Student: The target is a ferrous iron transporter FeoA-like domain-containing protein from Bacillota.

Target sequence: MIGKRKNKNSKKSADSIYYAKDDFQYVITSAPELGILKSLGIVKNAIVRKKMTHRMGGPVLLMVESSEIAVGKDIAEKIMVRG

Starting minibinder: DLKKYAKNNSVLAIQRDKKMGTATVLIQLKKLKKNYVIIGMPDKDAKEIVKIAKKEGAKKGAKEAMKEYGLDVDNLDDNIVFVYEEN

Structure prediction before any mutation:
Amino acid sequence: MIGKRKNKNSKKSADSIYYAKDDFQYVITSAPELGILKSLGIVKNAIVRKKMTHRMGGPVLLMVESSEIAVGKDIAEKIMVRG
Amino acid sequence: DLKKYAKNNSVLAIQRDKKMGTATVLIQLKKLKKNYVIIGMPDKDAKEIVKIAKKEGAKKGAKEAMKEYGLDVDNLDDNIVFVYEEN
């Protein structure tokens, strides 16, 4: 179980939804400015629930306003969150 | 116009973004009243899903995409319309 420690310096990727603890709710602190993410409500200050990272290197499964969304690793690593 | 399909059909919709090298996949299941979205599917995976959907049917394409991306699938309708677009 990794990612429960709090670090300040070079932890931007570690604070992404990709590495965040499964089965928890988060507030998005930053996200890529992609139209599809905006359309799904994946924007700064939004509340999302992470179900899990599906397999190592796989997508992150999110619940956002009753939608189940799988976000590929490259994009998910750029979605930053706080607990 | 696709009103008849949208009204009573499940849909596998795939839109590839060739400039980004990724695809967005929407799986709309009318019977289950659920939608699943895959964002940022690598282009190689998207090509395989399209190949399966064209060769073996949209249901098998949708099932493979959901399985590969960890989306929970109970029952898929047999009647799934395949929609594919490249940008």

All structures and changes in binding here are predictions, not measurements.

Binder I39 lies on strand 3, against target I36, L37, L40, I69 and V71. Does I39L tend to improve or spoil binding?

Tutor: Neither, by prediction, so the parent stays. Leucine keeps those contacts and the backbone hydrogen bonds to target A70 and G72. This hydrophobic patch seems to accept either shape.

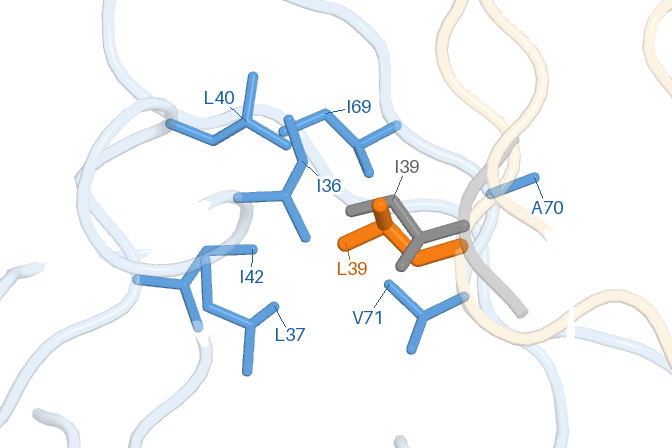
I39L near target I36, L37, L40, I69 and V71, with the old side chain gray, the new one orange and target residues blue. Throughout, dashed lines are the polar contacts of just the one model drawn; the text follows the consensus of the predictions, so the two can differ.

Student: On the same strand, binder Y36 rests against target E68. Is Y36G likely to strengthen binding?

Tutor: No, predicted binding is far weaker, and no reliable pose emerges. Glycine removes the side chain's packing and probably loosens the strand.

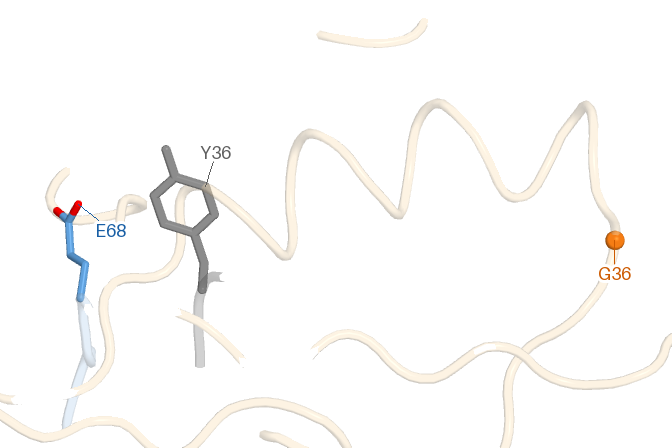
Y36G laid onto the parent's pose, beside target E68.

Student: Does Y36R, which swaps that ring for a positive side chain, weaken or strengthen binding?

Tutor: Neither; computed binding holds steady. Arginine forms a salt bridge with target E68, perhaps making up for the lost ring. The parent keeps tyrosine.

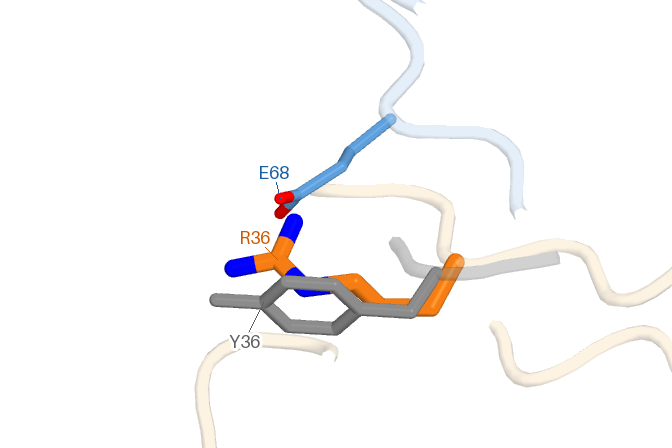
Y36R beside target E68.

Student: Binder N35, also on strand 3, only grazes target E68. How does the N35M variant compare with the parent?

Tutor: It is expected to bind about as well, and is not kept. Its backbone hydrogen-bonds to that of target E68, while binder M20 loses contact with target L34. The changes may cancel.

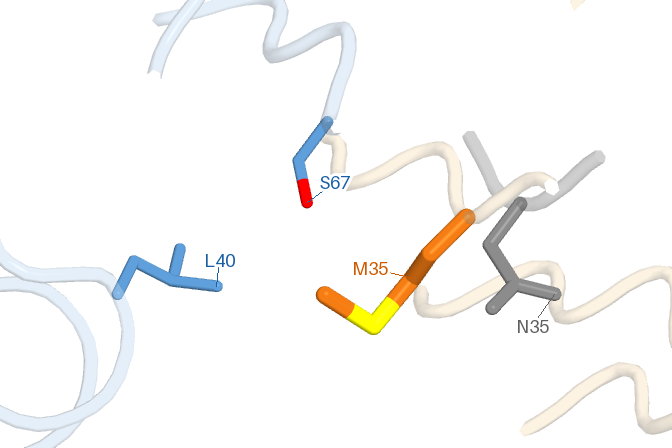
N35M with target L40 and S67.

Student: Binder D72 sits in a loop, with no lasting target contact. How would you describe the impact of D72M?

Tutor: Negligible, in the predictions. Methionine finds no steady partner either, and the parent is unchanged.

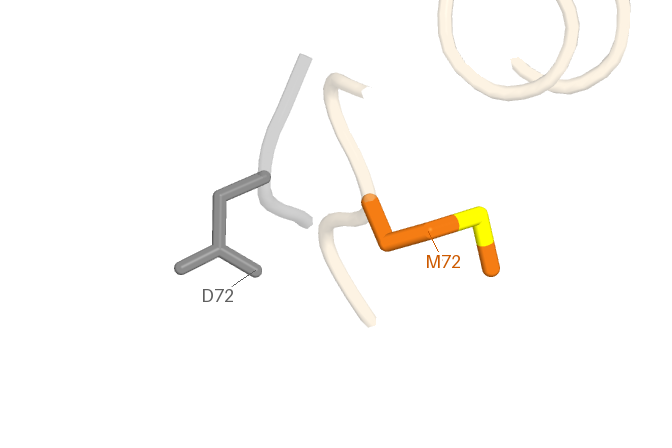
D72M, with no target residue near enough to draw.

Student: Binder G70, in that loop, brushes target H54. True or false: G70N would outperform the parent.

Tutor: False, they are predicted to tie, so glycine stays. Asparagine settles against target H54, but that contact apparently adds little.

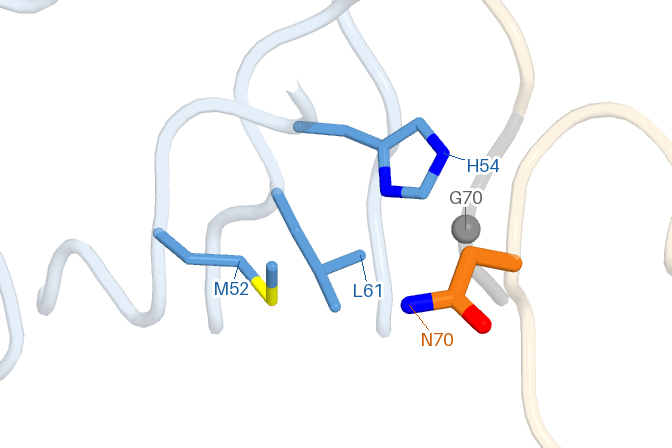
G70N with target M52, H54 and L61.

Student: Binder G40, on strand 3, lightly touches target G72 and I75. Does G40Y tend to help or spoil binding?

Tutor: It spoils modelled binding, leaving the pose uncertain. There may be too little room for a ring where the chains approach each other.

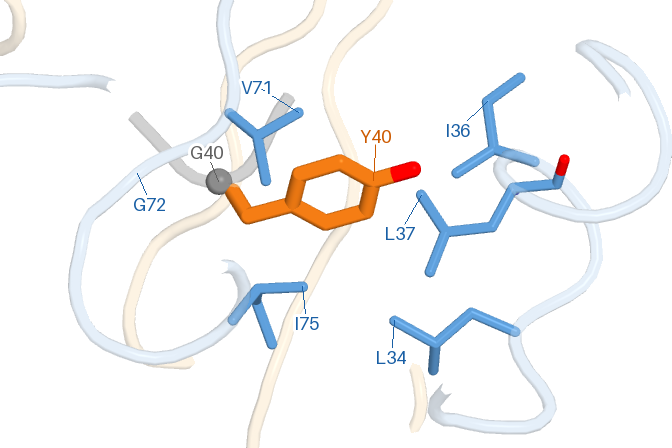
G40Y with target L34, I36, L37, V71, G72 and I75.

Student: On strand 2, binder T24 leans on target I36. Is T24V likely to strengthen binding?

Tutor: No, it is predicted to be neutral and is not adopted. Although more hydrophobic, valine holds no steady target contact, suggesting that the original one contributes little.

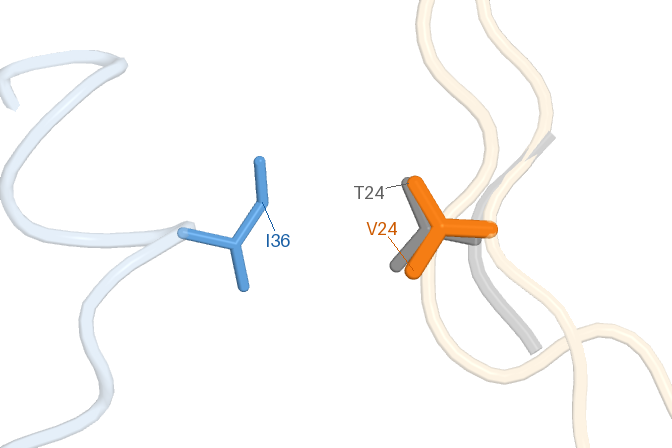
T24V near target I36.

Student: Back at binder G70, with its faint contact to target H54, does G70S weaken or strengthen binding?

Tutor: Neither, by prediction. Serine hydrogen-bonds to target H54, but as with asparagine, engaging this loop residue seems to bring little benefit. The parent stands.

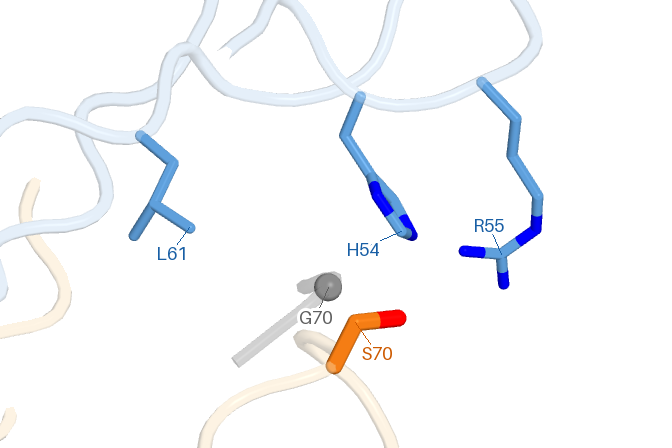
G70S with target H54, R55 and L61.

Student: Binder I38, on strand 3, lies against target A70. How does the I38K variant bind compared with the parent?

Tutor: Far more weakly in the predictions, with no dependable pose. Lysine probably places an unpaired charge where nonpolar packing is needed, and it favors strands less than isoleucine does.

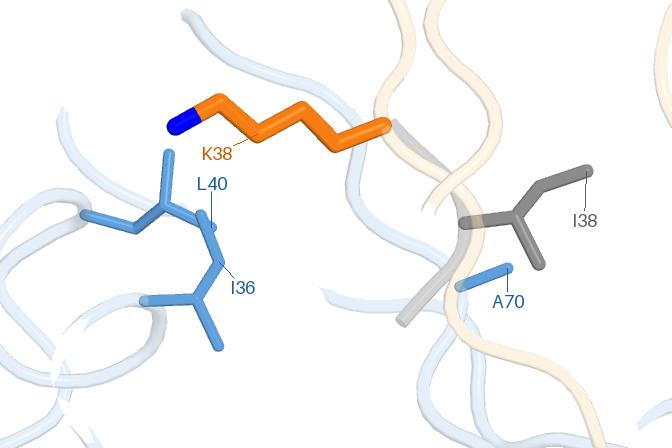
I38K laid onto the parent's pose, with target I36, L40 and A70.

Student: Binder N35 still just skims target E68. What is the impact of N35G?

Tutor: Negative, as computed, and the binder cannot be placed with confidence. Since methionine is tolerated here, the likely problem is glycine's flexibility in a strand.

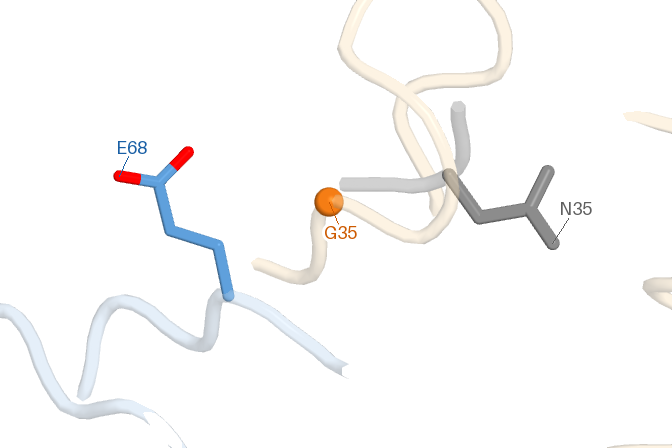
N35G near target E68.

Student: Binder D72 still lacks a steady target partner. True or false: D72T would outperform the parent.

Tutor: True, predicted binding improves, and this variant becomes the parent. Threonine hydrogen-bonds to target E68, with the backbone also taking part. That seems to outweigh the contacts lost between binder M20 and target L34, and binder I39 and target L37. Methionine also removes the negative charge but gains nothing, so the small hydroxyl side chain probably matters.

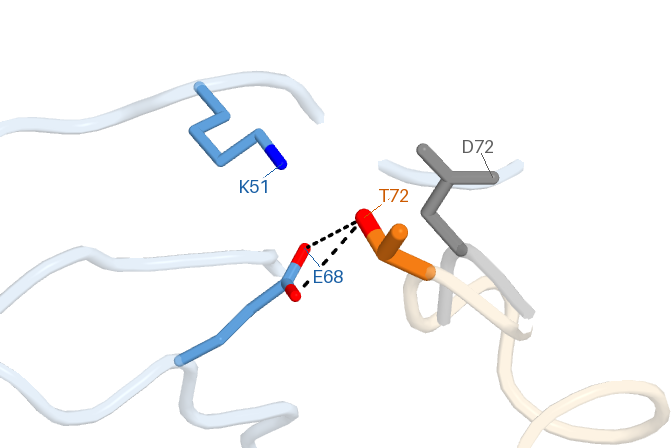
D72T with target K51 and E68.

Student: Binder K3, in helix 1, makes no consistent target contact. Does K3F tend to improve or spoil binding?

Tutor: It improves computed binding and joins D72T in the parent. Phenylalanine reaches I36 on a target helix, plausibly extending the hydrophobic interface beyond the strand.

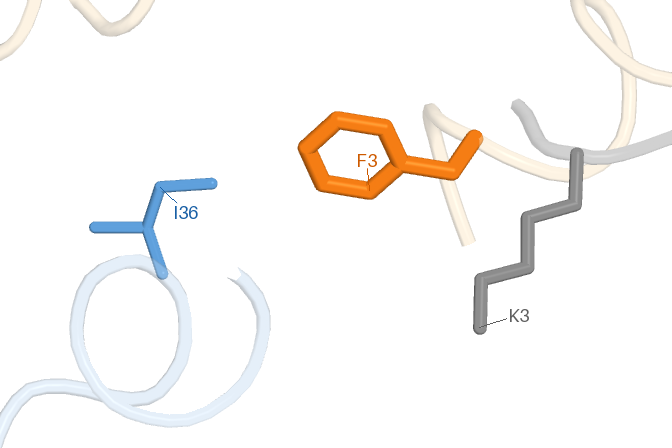
K3F near target I36, with the old binder laid onto the new pose.

Student: Binder L29, on strand 2, has no stable target contact. Is L29D likely to strengthen binding?

Tutor: Yes, that is the prediction, and the mutation is carried forward. Aspartate makes no steady contact either. Elsewhere, binder K34 now lies against target E68, while binder D74 brings a like charge near that glutamate. The benefit may be indirect; these mixed contacts don't settle why.

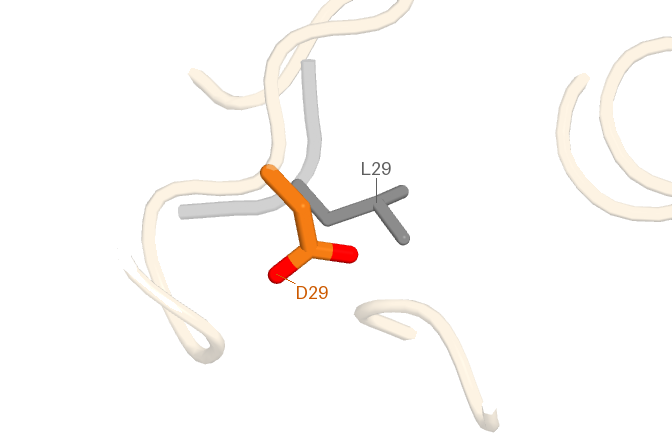
L29D, with no target residue close enough to show.

Student: Binder K34, on strand 3, both touches target E68 and forms a salt bridge with it. Does K34N weaken or strengthen binding?

Tutor: It greatly weakens predicted binding, so lysine stays. The shorter, neutral asparagine has no lasting target contact. Binder D74 is no longer near target E68, but any relief from repulsion seems small beside the lost salt bridge and packing.

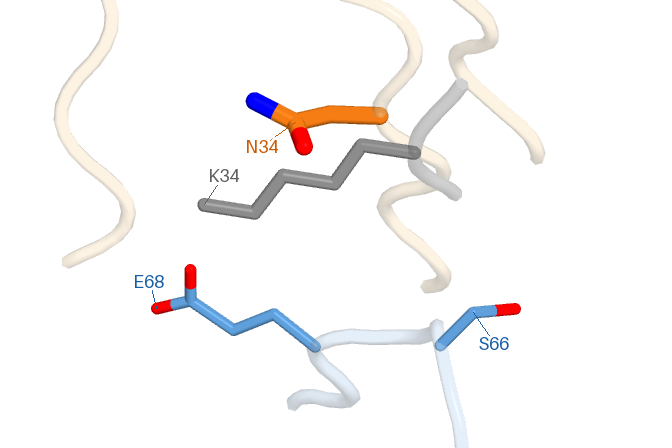
K34N with target S66 and E68.

Student: Binder T72 hydrogen-bonds to target E68. How does the T72Y variant compare with the parent?

Tutor: It is expected to bind more weakly, so threonine is retained. Tyrosine only grazes target E68, losing the hydrogen bonds, and binder D74 is again farther from that residue. Tyrosine's hydroxyl probably sits too far out to replace threonine's.

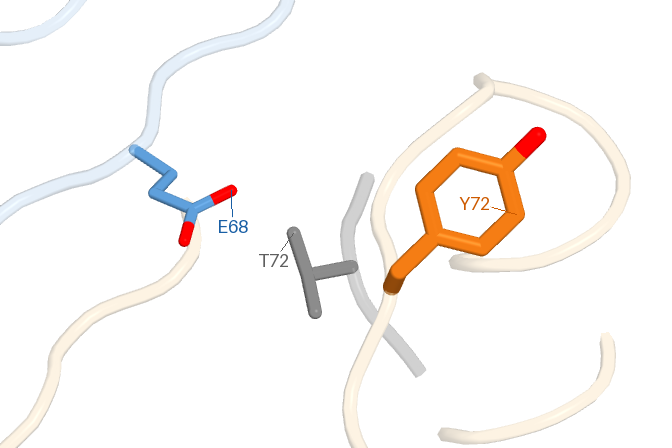
T72Y beside target E68.

Student: The binder has its own E68, in helix 3, which brushes target H54 and R55. How would you describe the impact of E68D?

Tutor: Negligible, as modelled, and the parent stays. Aspartate keeps the charge and the same faint contacts, so length seems unimportant here.

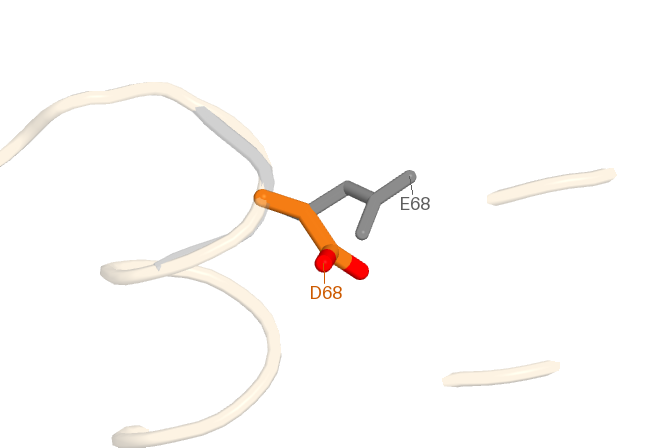
Binder E68D, with no target residue near enough to draw.

Student: E68R reverses that binder residue's charge, at the fringe of target H54 and R55. True or false: this variant would outperform the parent.

Tutor: False, a tie is predicted, and glutamate remains. Arginine touches those residues just as lightly, probably too loosely for charge to matter.

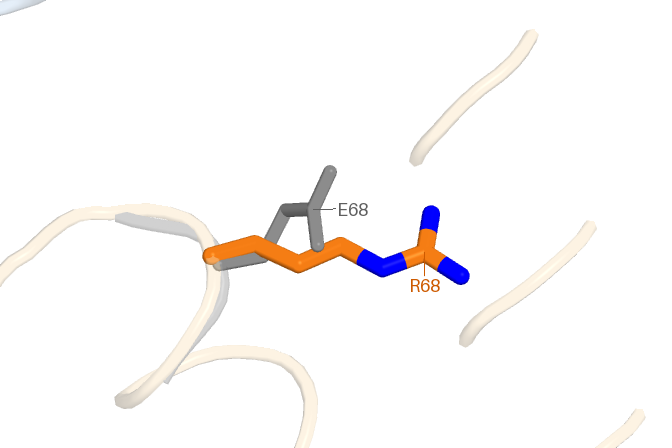
Binder E68R, with no target residue close enough to show.

Student: Which design is best overall?

Tutor: The one carrying K3F, L29D and D72T. It is predicted to bind far better than the start, with a confidently modelled interface.

Final sequence: DLFKYAKNNSVLAIQRDKKMGTATVLIQDKKLKKNYVIIGMPDKDAKEIVKIAKKEGAKKGAKEAMKEYGLTVDNLDDNIVFVYEEN

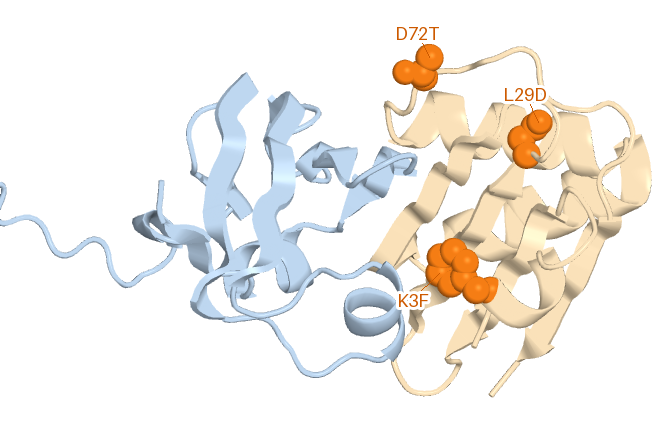
The final complex, with the target pale blue, the binder pale orange and the side chains of K3F, L29D and D72T as orange spheres.

Student: What does this target want from a binder?

Tutor: The predictions favor a binder strand paired with the target's own. In the final design, binder N35, V37 and I39 make backbone hydrogen bonds along target S66, E68, A70 and G72. Nonpolar side chains cover the neighboring patch: binder V37 and I39 together meet target I36, L40, I69 and V71, and leucine also serves at binder position 39. Binder F3 adds a ring, which in the final complex rests on target S39 and L40.

Target E68 is the other focus. Around it, the predictions favor a long positive side chain at binder position 34, tyrosine or arginine at 36, and threonine's compact hydrogen-bonding group at 72. They also favor aspartate over leucine at binder position 29, for unclear reasons, while the mutations tried at 24, 68 and 70 make little difference.

On the binder, they argue against glycine at 35 or 36, lysine at 38, a bulky tyrosine at 40 or 72, and giving up the salt bridge from K34.